Researcher: The target is the bacterial small ribosomal subunit protein uS8.

Target sequence: MAHTDPIADMLTRIRNGAQRKKTSISFPASKLKLDVVRLLKEHGFVSSYEITEQDKKHTVTISLAMDGKRPVINGLDRISKPGQRSYVAVDELKHYRKRNHLTIISTSSGVMSTFQAIQNKTGGELICTIW

Starting minibinder sequence: MKALLAKIAKIIAQIYSNEEINKEEIVKILEEVYKELKEAIEEEGLDELFDLAEDFRKMIEKVKKNIDEYTREDVLYFFYEYYMMFYRRIYFQQ

Modeller: All structures and binding effects here are computed rather than measured, so they may be mistaken.

Researcher: What happens with Tyr16 to Arg, in the binder's first helix?

Modeller: It is predicted to be neutral. Tyr16 rests against the target's Arg99, and the mutation puts a positive charge beside that positive residue. Repulsion might be expected, but flexible side chains may be able to avoid each other. The starting sequence remains the best design so far.

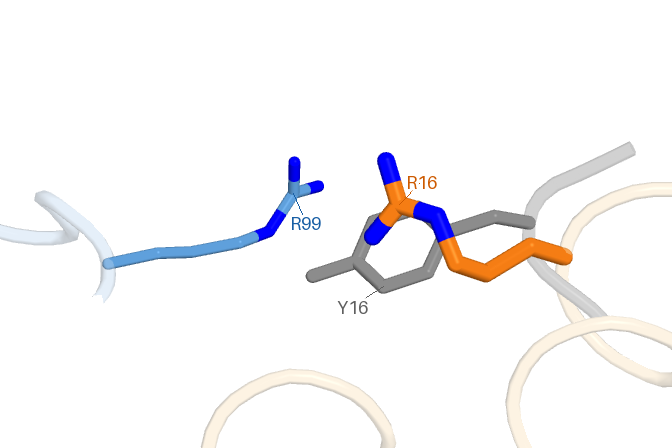
Tyr16 to Arg beside the target's Arg99, with the old side chain in gray, the new one in orange and target residues in blue. Dashes in these pictures mark polar contacts in a single prediction; the text counts only contacts that most of the models share.

Researcher: And Met85 to Tyr, in the binder's fourth helix?

Modeller: Predicted affinity falls sharply. Met85 lies against the target's His43 and Phe115, and with tyrosine there is no reliable bound arrangement. Methionine can bend to fit between rings, whereas a rigid aromatic side chain may be too bulky.

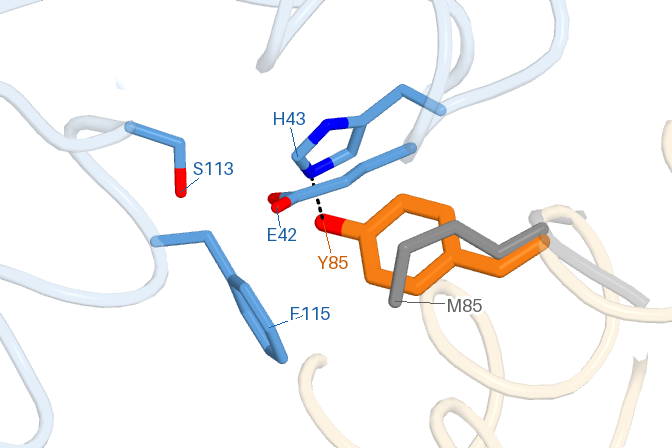
Met85 to Tyr, with the target's Glu42, His43, Ser113 and Phe115.

Researcher: What about Tyr16 to Trp, Phe78 to Ala in helix four, and Gln93 to Tyr in the binder's tail?

Modeller: That candidate comes out far behind in the prediction. Trp16 still meets the target's Arg99. But where Phe78 covers the target's Phe115, Ile118 and Gln119, alanine only grazes Gln119, and the binder's Tyr77 also loses Ile118. Tyr93 stays against the target's Ser47 but lacks glutamine's hydrogen bonds to the backbone of Lys41 and Val46. Either the lost packing or the lost bonds could be responsible.

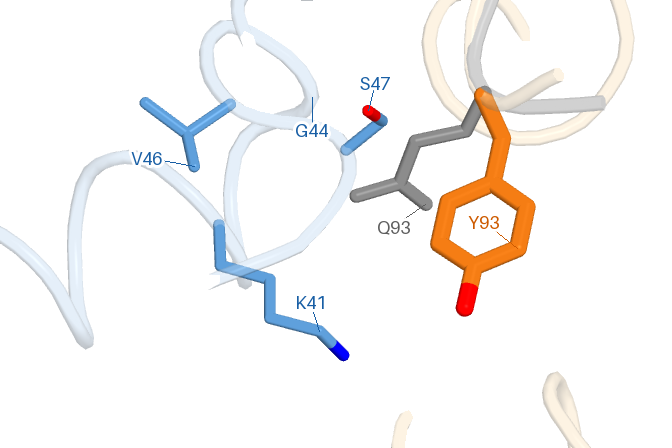
Gln93 to Tyr, with the target's Lys41, Gly44, Val46 and Ser47.

Researcher: Suppose Gln93 to Tyr comes with Asp74 to Trp and Met85 to Asn, both in helix four.

Modeller: Together they are predicted to destabilize the complex severely. No dependable placement emerges, so the new contacts are unknown. The mutations remove Asp74's salt bridge to the target's Arg97, the nonpolar side chain at 85 and the hydrogen-bonding amide at 93, and their effects can't be separated.

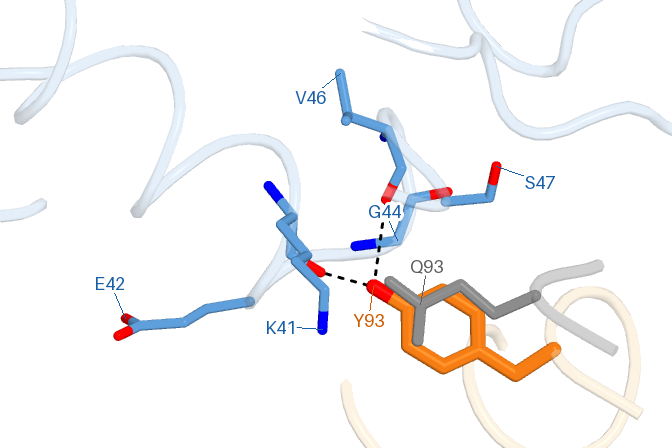
Gln93 to Tyr, with the target's Lys41, Glu42, Gly44, Val46 and Ser47.

Researcher: How does Arg88 to Asp fare, further along helix four?

Modeller: The modelled interaction gets much weaker. Arg88 lies along the target's Gly44 and Phe45 and hydrogen-bonds to Asn100 and the backbone of His43. Aspartate is short, oppositely charged and unable to donate those bonds, which probably explains why the binder's position becomes uncertain.

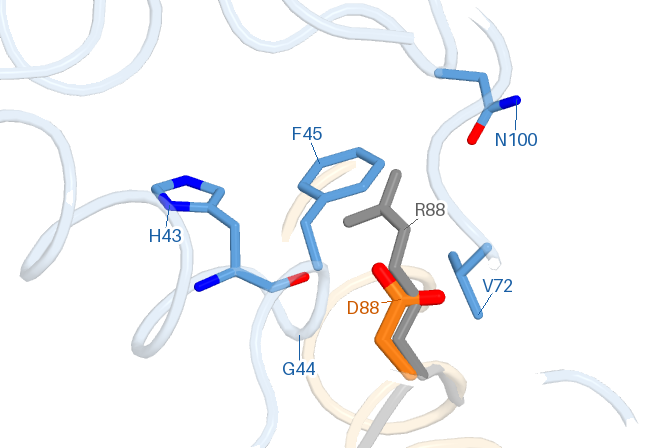
Arg88 to Asp laid onto the earlier design's pose, with the target's His43, Gly44, Phe45, Val72 and Asn100.

Researcher: And Met59 to Ser, in the binder's third helix?

Modeller: Predicted affinity is about the same. Met59 leans on the target's Gln119, while serine hydrogen-bonds to it. Glutamine offers both a short carbon chain and a polar amide, so one kind of contact may substitute for the other. The mutation isn't kept.

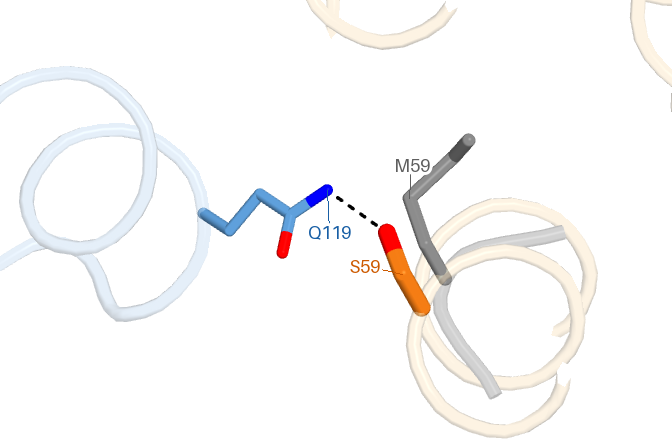
Met59 to Ser, with the target's Gln119.

Researcher: What comes of Lys62 to Glu in helix three, with Phe78 to Met and Glu81 to Arg in helix four?

Modeller: The combination is predicted to be strongly deleterious, and it yields no trustworthy bound structure. In the starting design, Lys62 hydrogen-bonds to the target's Asn120, and Phe78 and Glu81 both touch its Phe115. Reversing those charges while removing an aromatic ring changes too much to single out a cause.

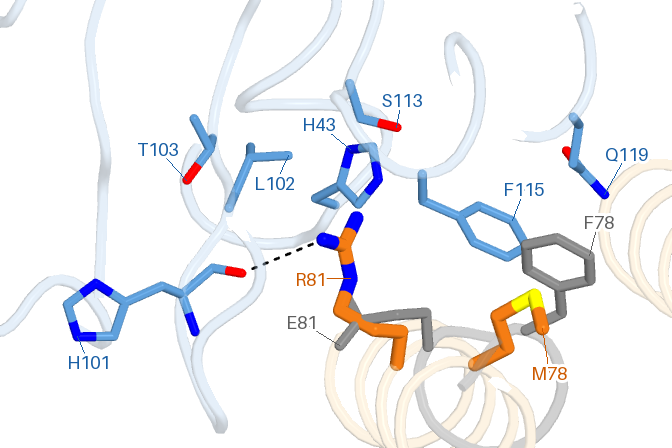
Glu81 to Arg and Phe78 to Met, with the target's His43, His101, Leu102, Thr103, Ser113, Phe115 and Gln119.

Researcher: What does Glu81 to Ala do alone?

Modeller: It comes out level in the prediction. Alanine still touches the target's Phe115, suggesting that the acid group is dispensable here. The binder's Tyr80 takes over from Arg88 in hydrogen-bonding to the target's Asn100, and Asp74 gains contact with the target's Ile118. The starting design is still the best so far.

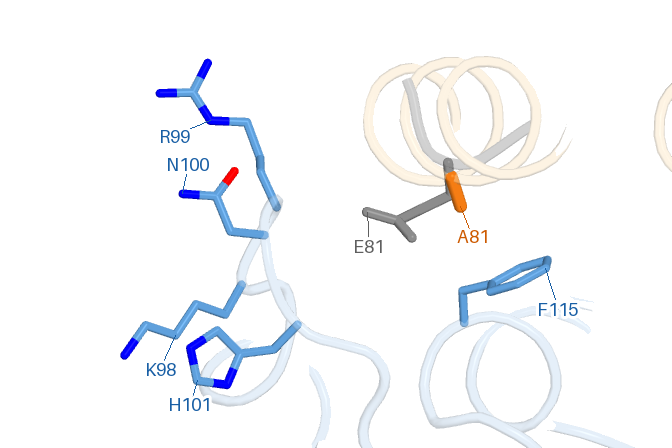
Glu81 to Ala, with the target's Lys98, Arg99, Asn100, His101 and Phe115.

Researcher: And Phe92 to Glu, at the end of helix four?

Modeller: Predicted affinity drops steeply. Phe92 sits against the target's loop residues Met66, Asp67 and Val72, while glutamate shifts to Ser47 and Ala65. The binder's neighbouring Gln93 also loses Ser47 and its bonds to the backbone of Lys41 and Val46. The ring seems to anchor this whole end, and an acid is a poor match for a partly nonpolar patch that already carries one.

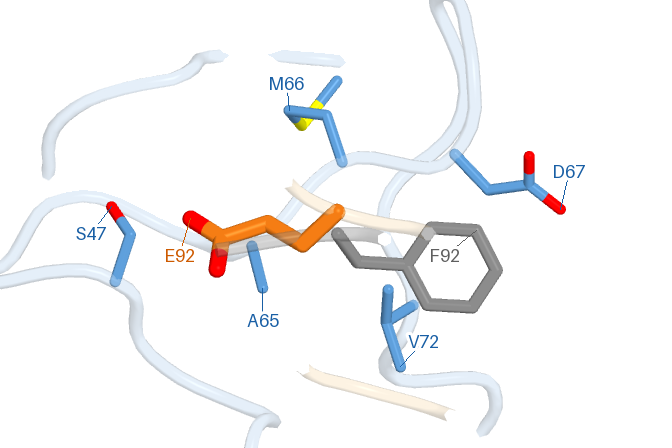
Phe92 to Glu, with the target's Ser47, Ala65, Met66, Asp67 and Val72.

Researcher: How about Phe78 to Trp?

Modeller: The modelled interaction gets weaker. Tryptophan keeps the target's Phe115, Ile118 and Gln119 and adds a hydrogen bond to Phe115's backbone. However, the binder's Glu69 and Tyr70 lose their backbone-mediated bonds to the target's Lys121 and Gln119, and Tyr70 comes off Lys121. The larger ring may displace that loop, at a cost that new salt bridges from Glu69 and Glu73 don't repay.

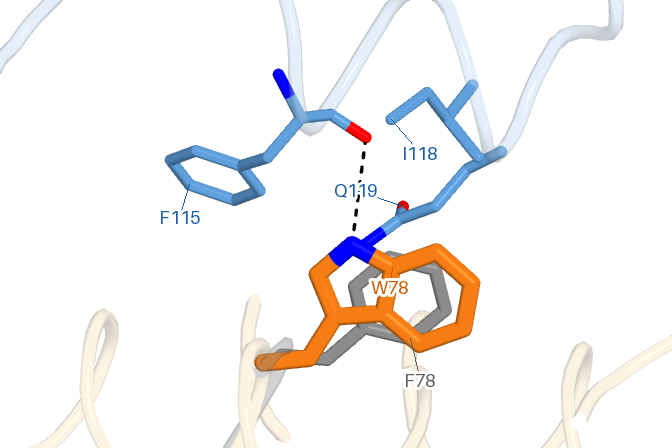
Phe78 to Trp, with the target's Phe115, Ile118 and Gln119.

Researcher: What if Tyr16 to Arg is combined with Asp55 to Met in helix three and Asp74 to Glu?

Modeller: This candidate is predicted to stabilize the complex, and it becomes the best design so far. The longer Glu74 trades the salt bridge with the target's Arg97 for one with Lys121 and also lies against Ile118. Met55 brushes the target's Glu42 and Gln116, where aspartate has no lasting contact. Arg16 again sits near Arg99. Since it is neutral alone, the other two mutations are likelier contributors, but neither is isolated.

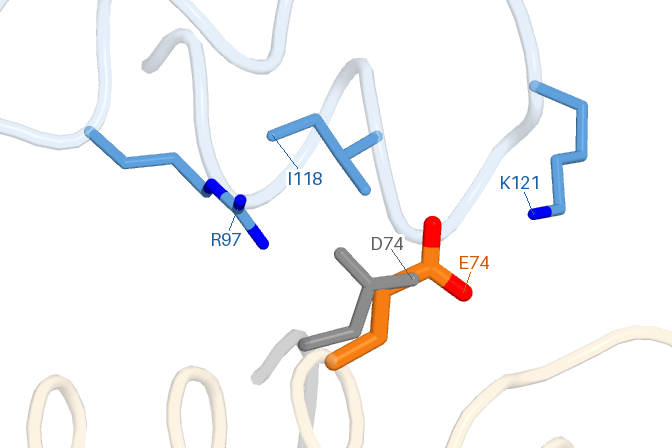
Asp74 to Glu, with the target's Arg97, Ile118 and Lys121.

Researcher: With those three carried forward, what about Glu69 to Asp, in the loop before helix four?

Modeller: It is predicted to be neutral and isn't retained. Either residue hydrogen-bonds to the target's Lys121 through its own backbone, so shortening the side chain plausibly matters little.

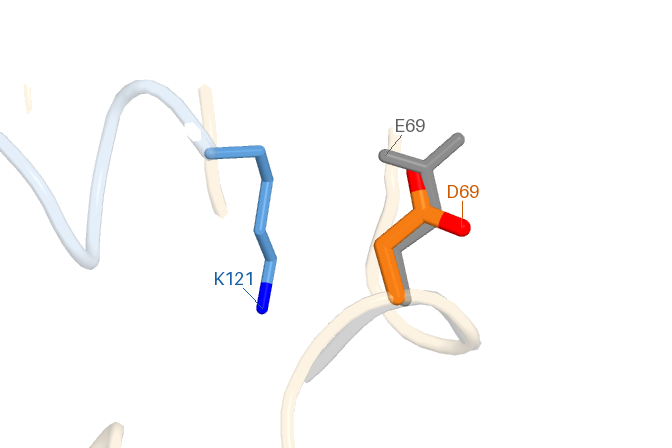
Glu69 to Asp, with the target's Lys121.

Researcher: And Phe78 to Gln?

Modeller: That is predicted to destabilize the complex greatly. In the best design so far, Phe78 presses on the target's Ile118 and Gln119. Glutamine keeps Gln119, touches Phe115 and bonds to its backbone, but loses Ile118. As with tryptophan, the extra hydrogen bond brings no net benefit. The site appears to prefer a nonpolar ring of phenylalanine's size.

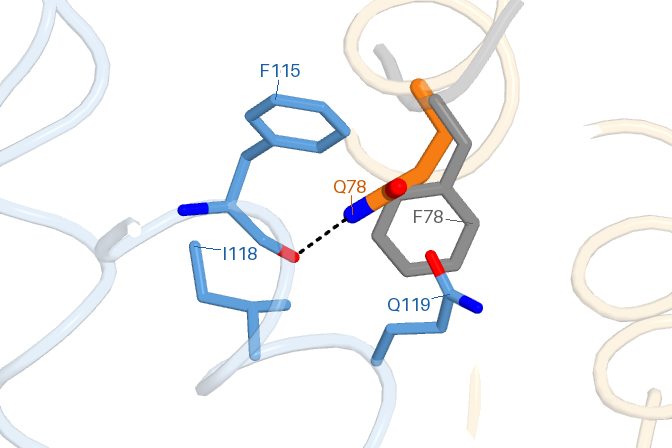
Phe78 to Gln, with the target's Phe115, Ile118 and Gln119.

Researcher: What about its neighbour, with Tyr77 to Leu?

Modeller: Predicted affinity rises, making this the best design so far. Tyr77 touches the target's Arg97 and Phe115, and leucine keeps only Arg97. The contacts don't explain the gain. A smaller side chain that favors helices might let the surrounding residues settle better, but that is conjecture.

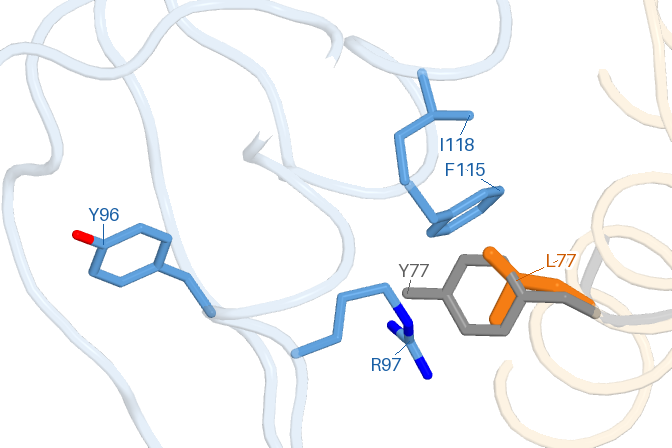
Tyr77 to Leu, with the target's Tyr96, Arg97, Phe115 and Ile118.

Researcher: From there, how do Met59 to Ser, Leu77 to Tyr and Arg88 to Ile fare together?

Modeller: They come out far behind in the prediction, with no convincing docking. Ser59 is tolerated in the starting design, and Tyr77 undoes the previous gain. Isoleucine at 88 can't donate arginine's hydrogen bond to the backbone of the target's His43. That makes it the main suspect, consistent with the aspartate result, though this candidate doesn't isolate it.

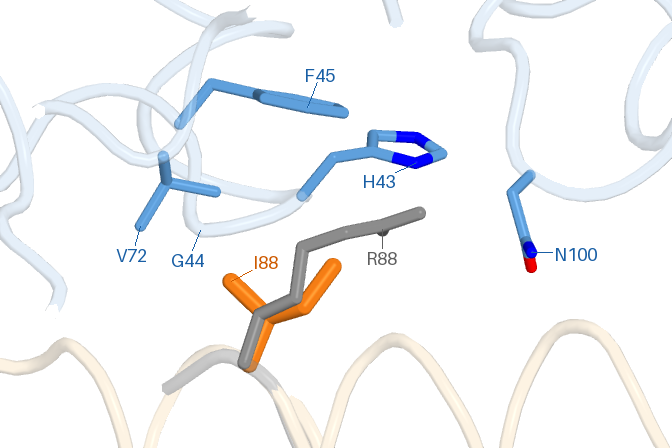
Arg88 to Ile laid onto the earlier design's pose, with the target's His43, Gly44, Phe45, Val72 and Asn100.

Researcher: And Met59 to Ser with Glu69 to Asp and, in an early binder loop, Glu20 to Ser?

Modeller: The modelled interaction is essentially unchanged, so none is kept. Ser59 again replaces packing on the target's Gln119 with a hydrogen bond, and Asp69 preserves the backbone bond to Lys121. Position 20 has no stable contact with the target either way.

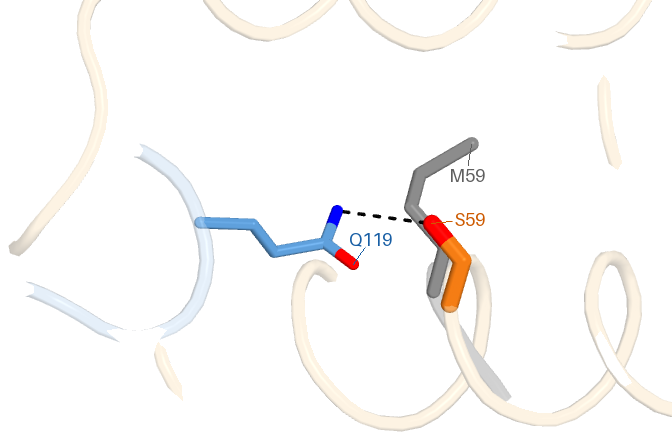
Met59 to Ser, with the target's Gln119.

Researcher: What about Asn22 to Thr in that early loop, Val63 to Ser in helix three and Ile90 to Val in helix four?

Modeller: The set is predicted to be neutral, and the best design so far stands. Positions 22 and 90 make no persistent target contact before or after. Unlike valine, Ser63 hydrogen-bonds to the target's Gln119, and the binder's Lys62 bonds to Asn120. Such bonds may merely replace bonds to water.

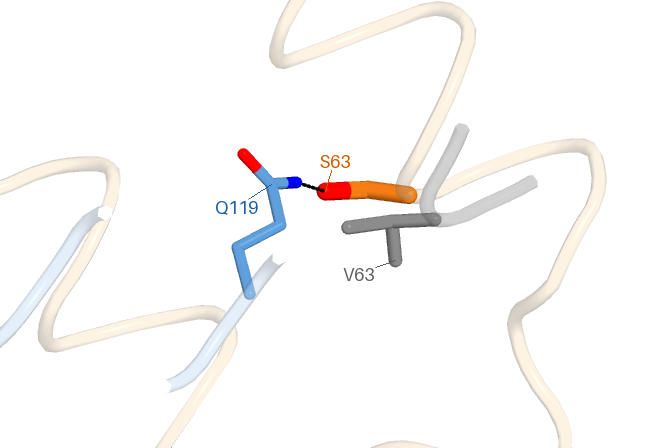
Val63 to Ser, with the target's Gln119.

Researcher: What does Met59 to Lys do?

Modeller: Predicted affinity falls a long way. Methionine's contact with the target's Gln119 gives way to a complex with no well-defined arrangement. Lysine is similar in length and serine is tolerated, so the positive charge is a plausible problem.

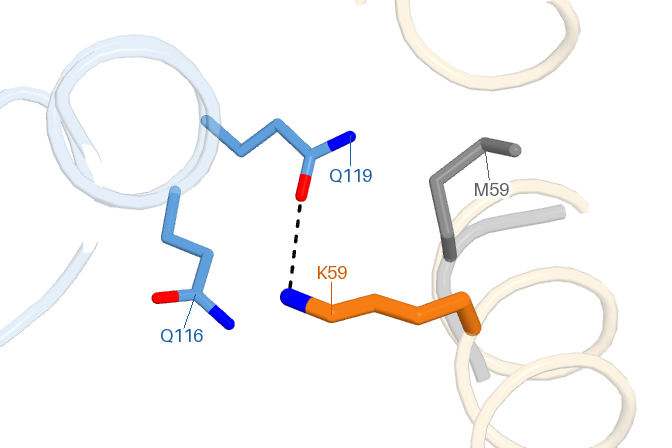
Met59 to Lys, with the target's Gln116 and Gln119.

Researcher: And Met59 to Ala?

Modeller: It is predicted to be deleterious, though less so than lysine. Ala59 bonds to the target's Gln119 through its backbone, but offers neither methionine's packing surface nor serine's hydroxyl. The position seems to need an uncharged side chain that engages Gln119.

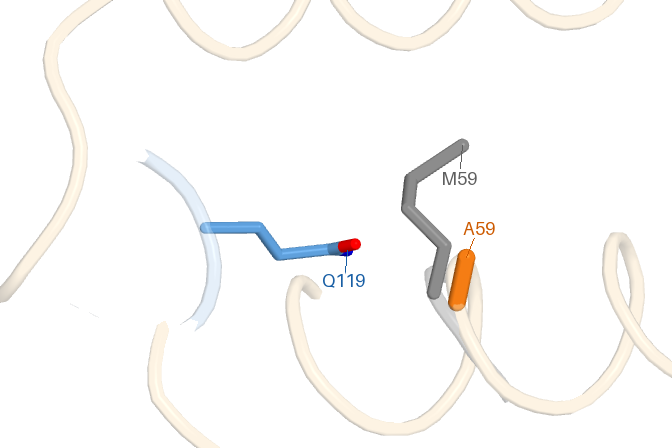
Met59 to Ala, with the target's Gln119.

Researcher: Which design is best overall?

Modeller: The one carrying Tyr16 to Arg, Asp55 to Met, Asp74 to Glu and Tyr77 to Leu. It comes out far ahead of the start in the prediction, with a confidently modelled interface.

Final sequence: MKALLAKIAKIIAQIRSNEEINKEEIVKILEEVYKELKEAIEEEGLDELFDLAEMFRKMIEKVKKNIDEYTREEVLLFFYEYYMMFYRRIYFQQ

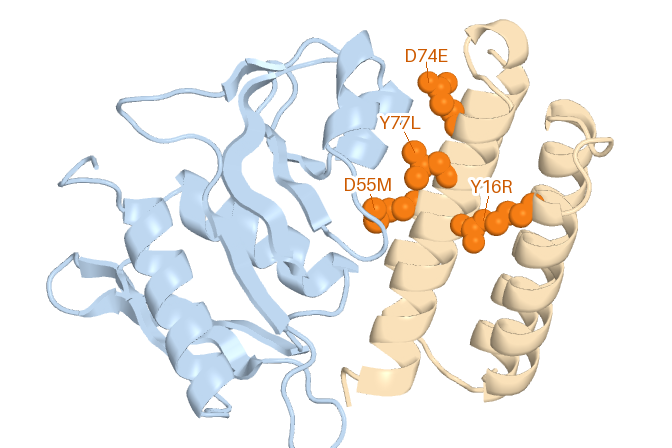
The whole final complex, with the target in pale blue, the binder in pale orange and the side chains that differ from the start as orange spheres.

Researcher: So what does this target want from a binder?

Modeller: The predictions favor an interface carried mainly by the binder's fourth helix. They prefer phenylalanine at 78 against the target's Ile118 and Gln119, flexible methionine at 85 by His43 and Phe115, arginine at 88 reaching His43's backbone, and phenylalanine at 92 on Met66 and Val72. Leucine is preferred to tyrosine at 77, and methionine or serine suits 59. Glu74 near the target's Lys121, Met55 and the backbone-bonding Gln93 are supported only by combined mutations.

Binder positions 16, 69 and 81 tolerate some change. The predictions argue against a larger or polar residue at 78, tyrosine at 85, acids at 88 or 92, and lysine or alanine at 59. They also give little reward for an added hydrogen bond, especially when it costs existing packing.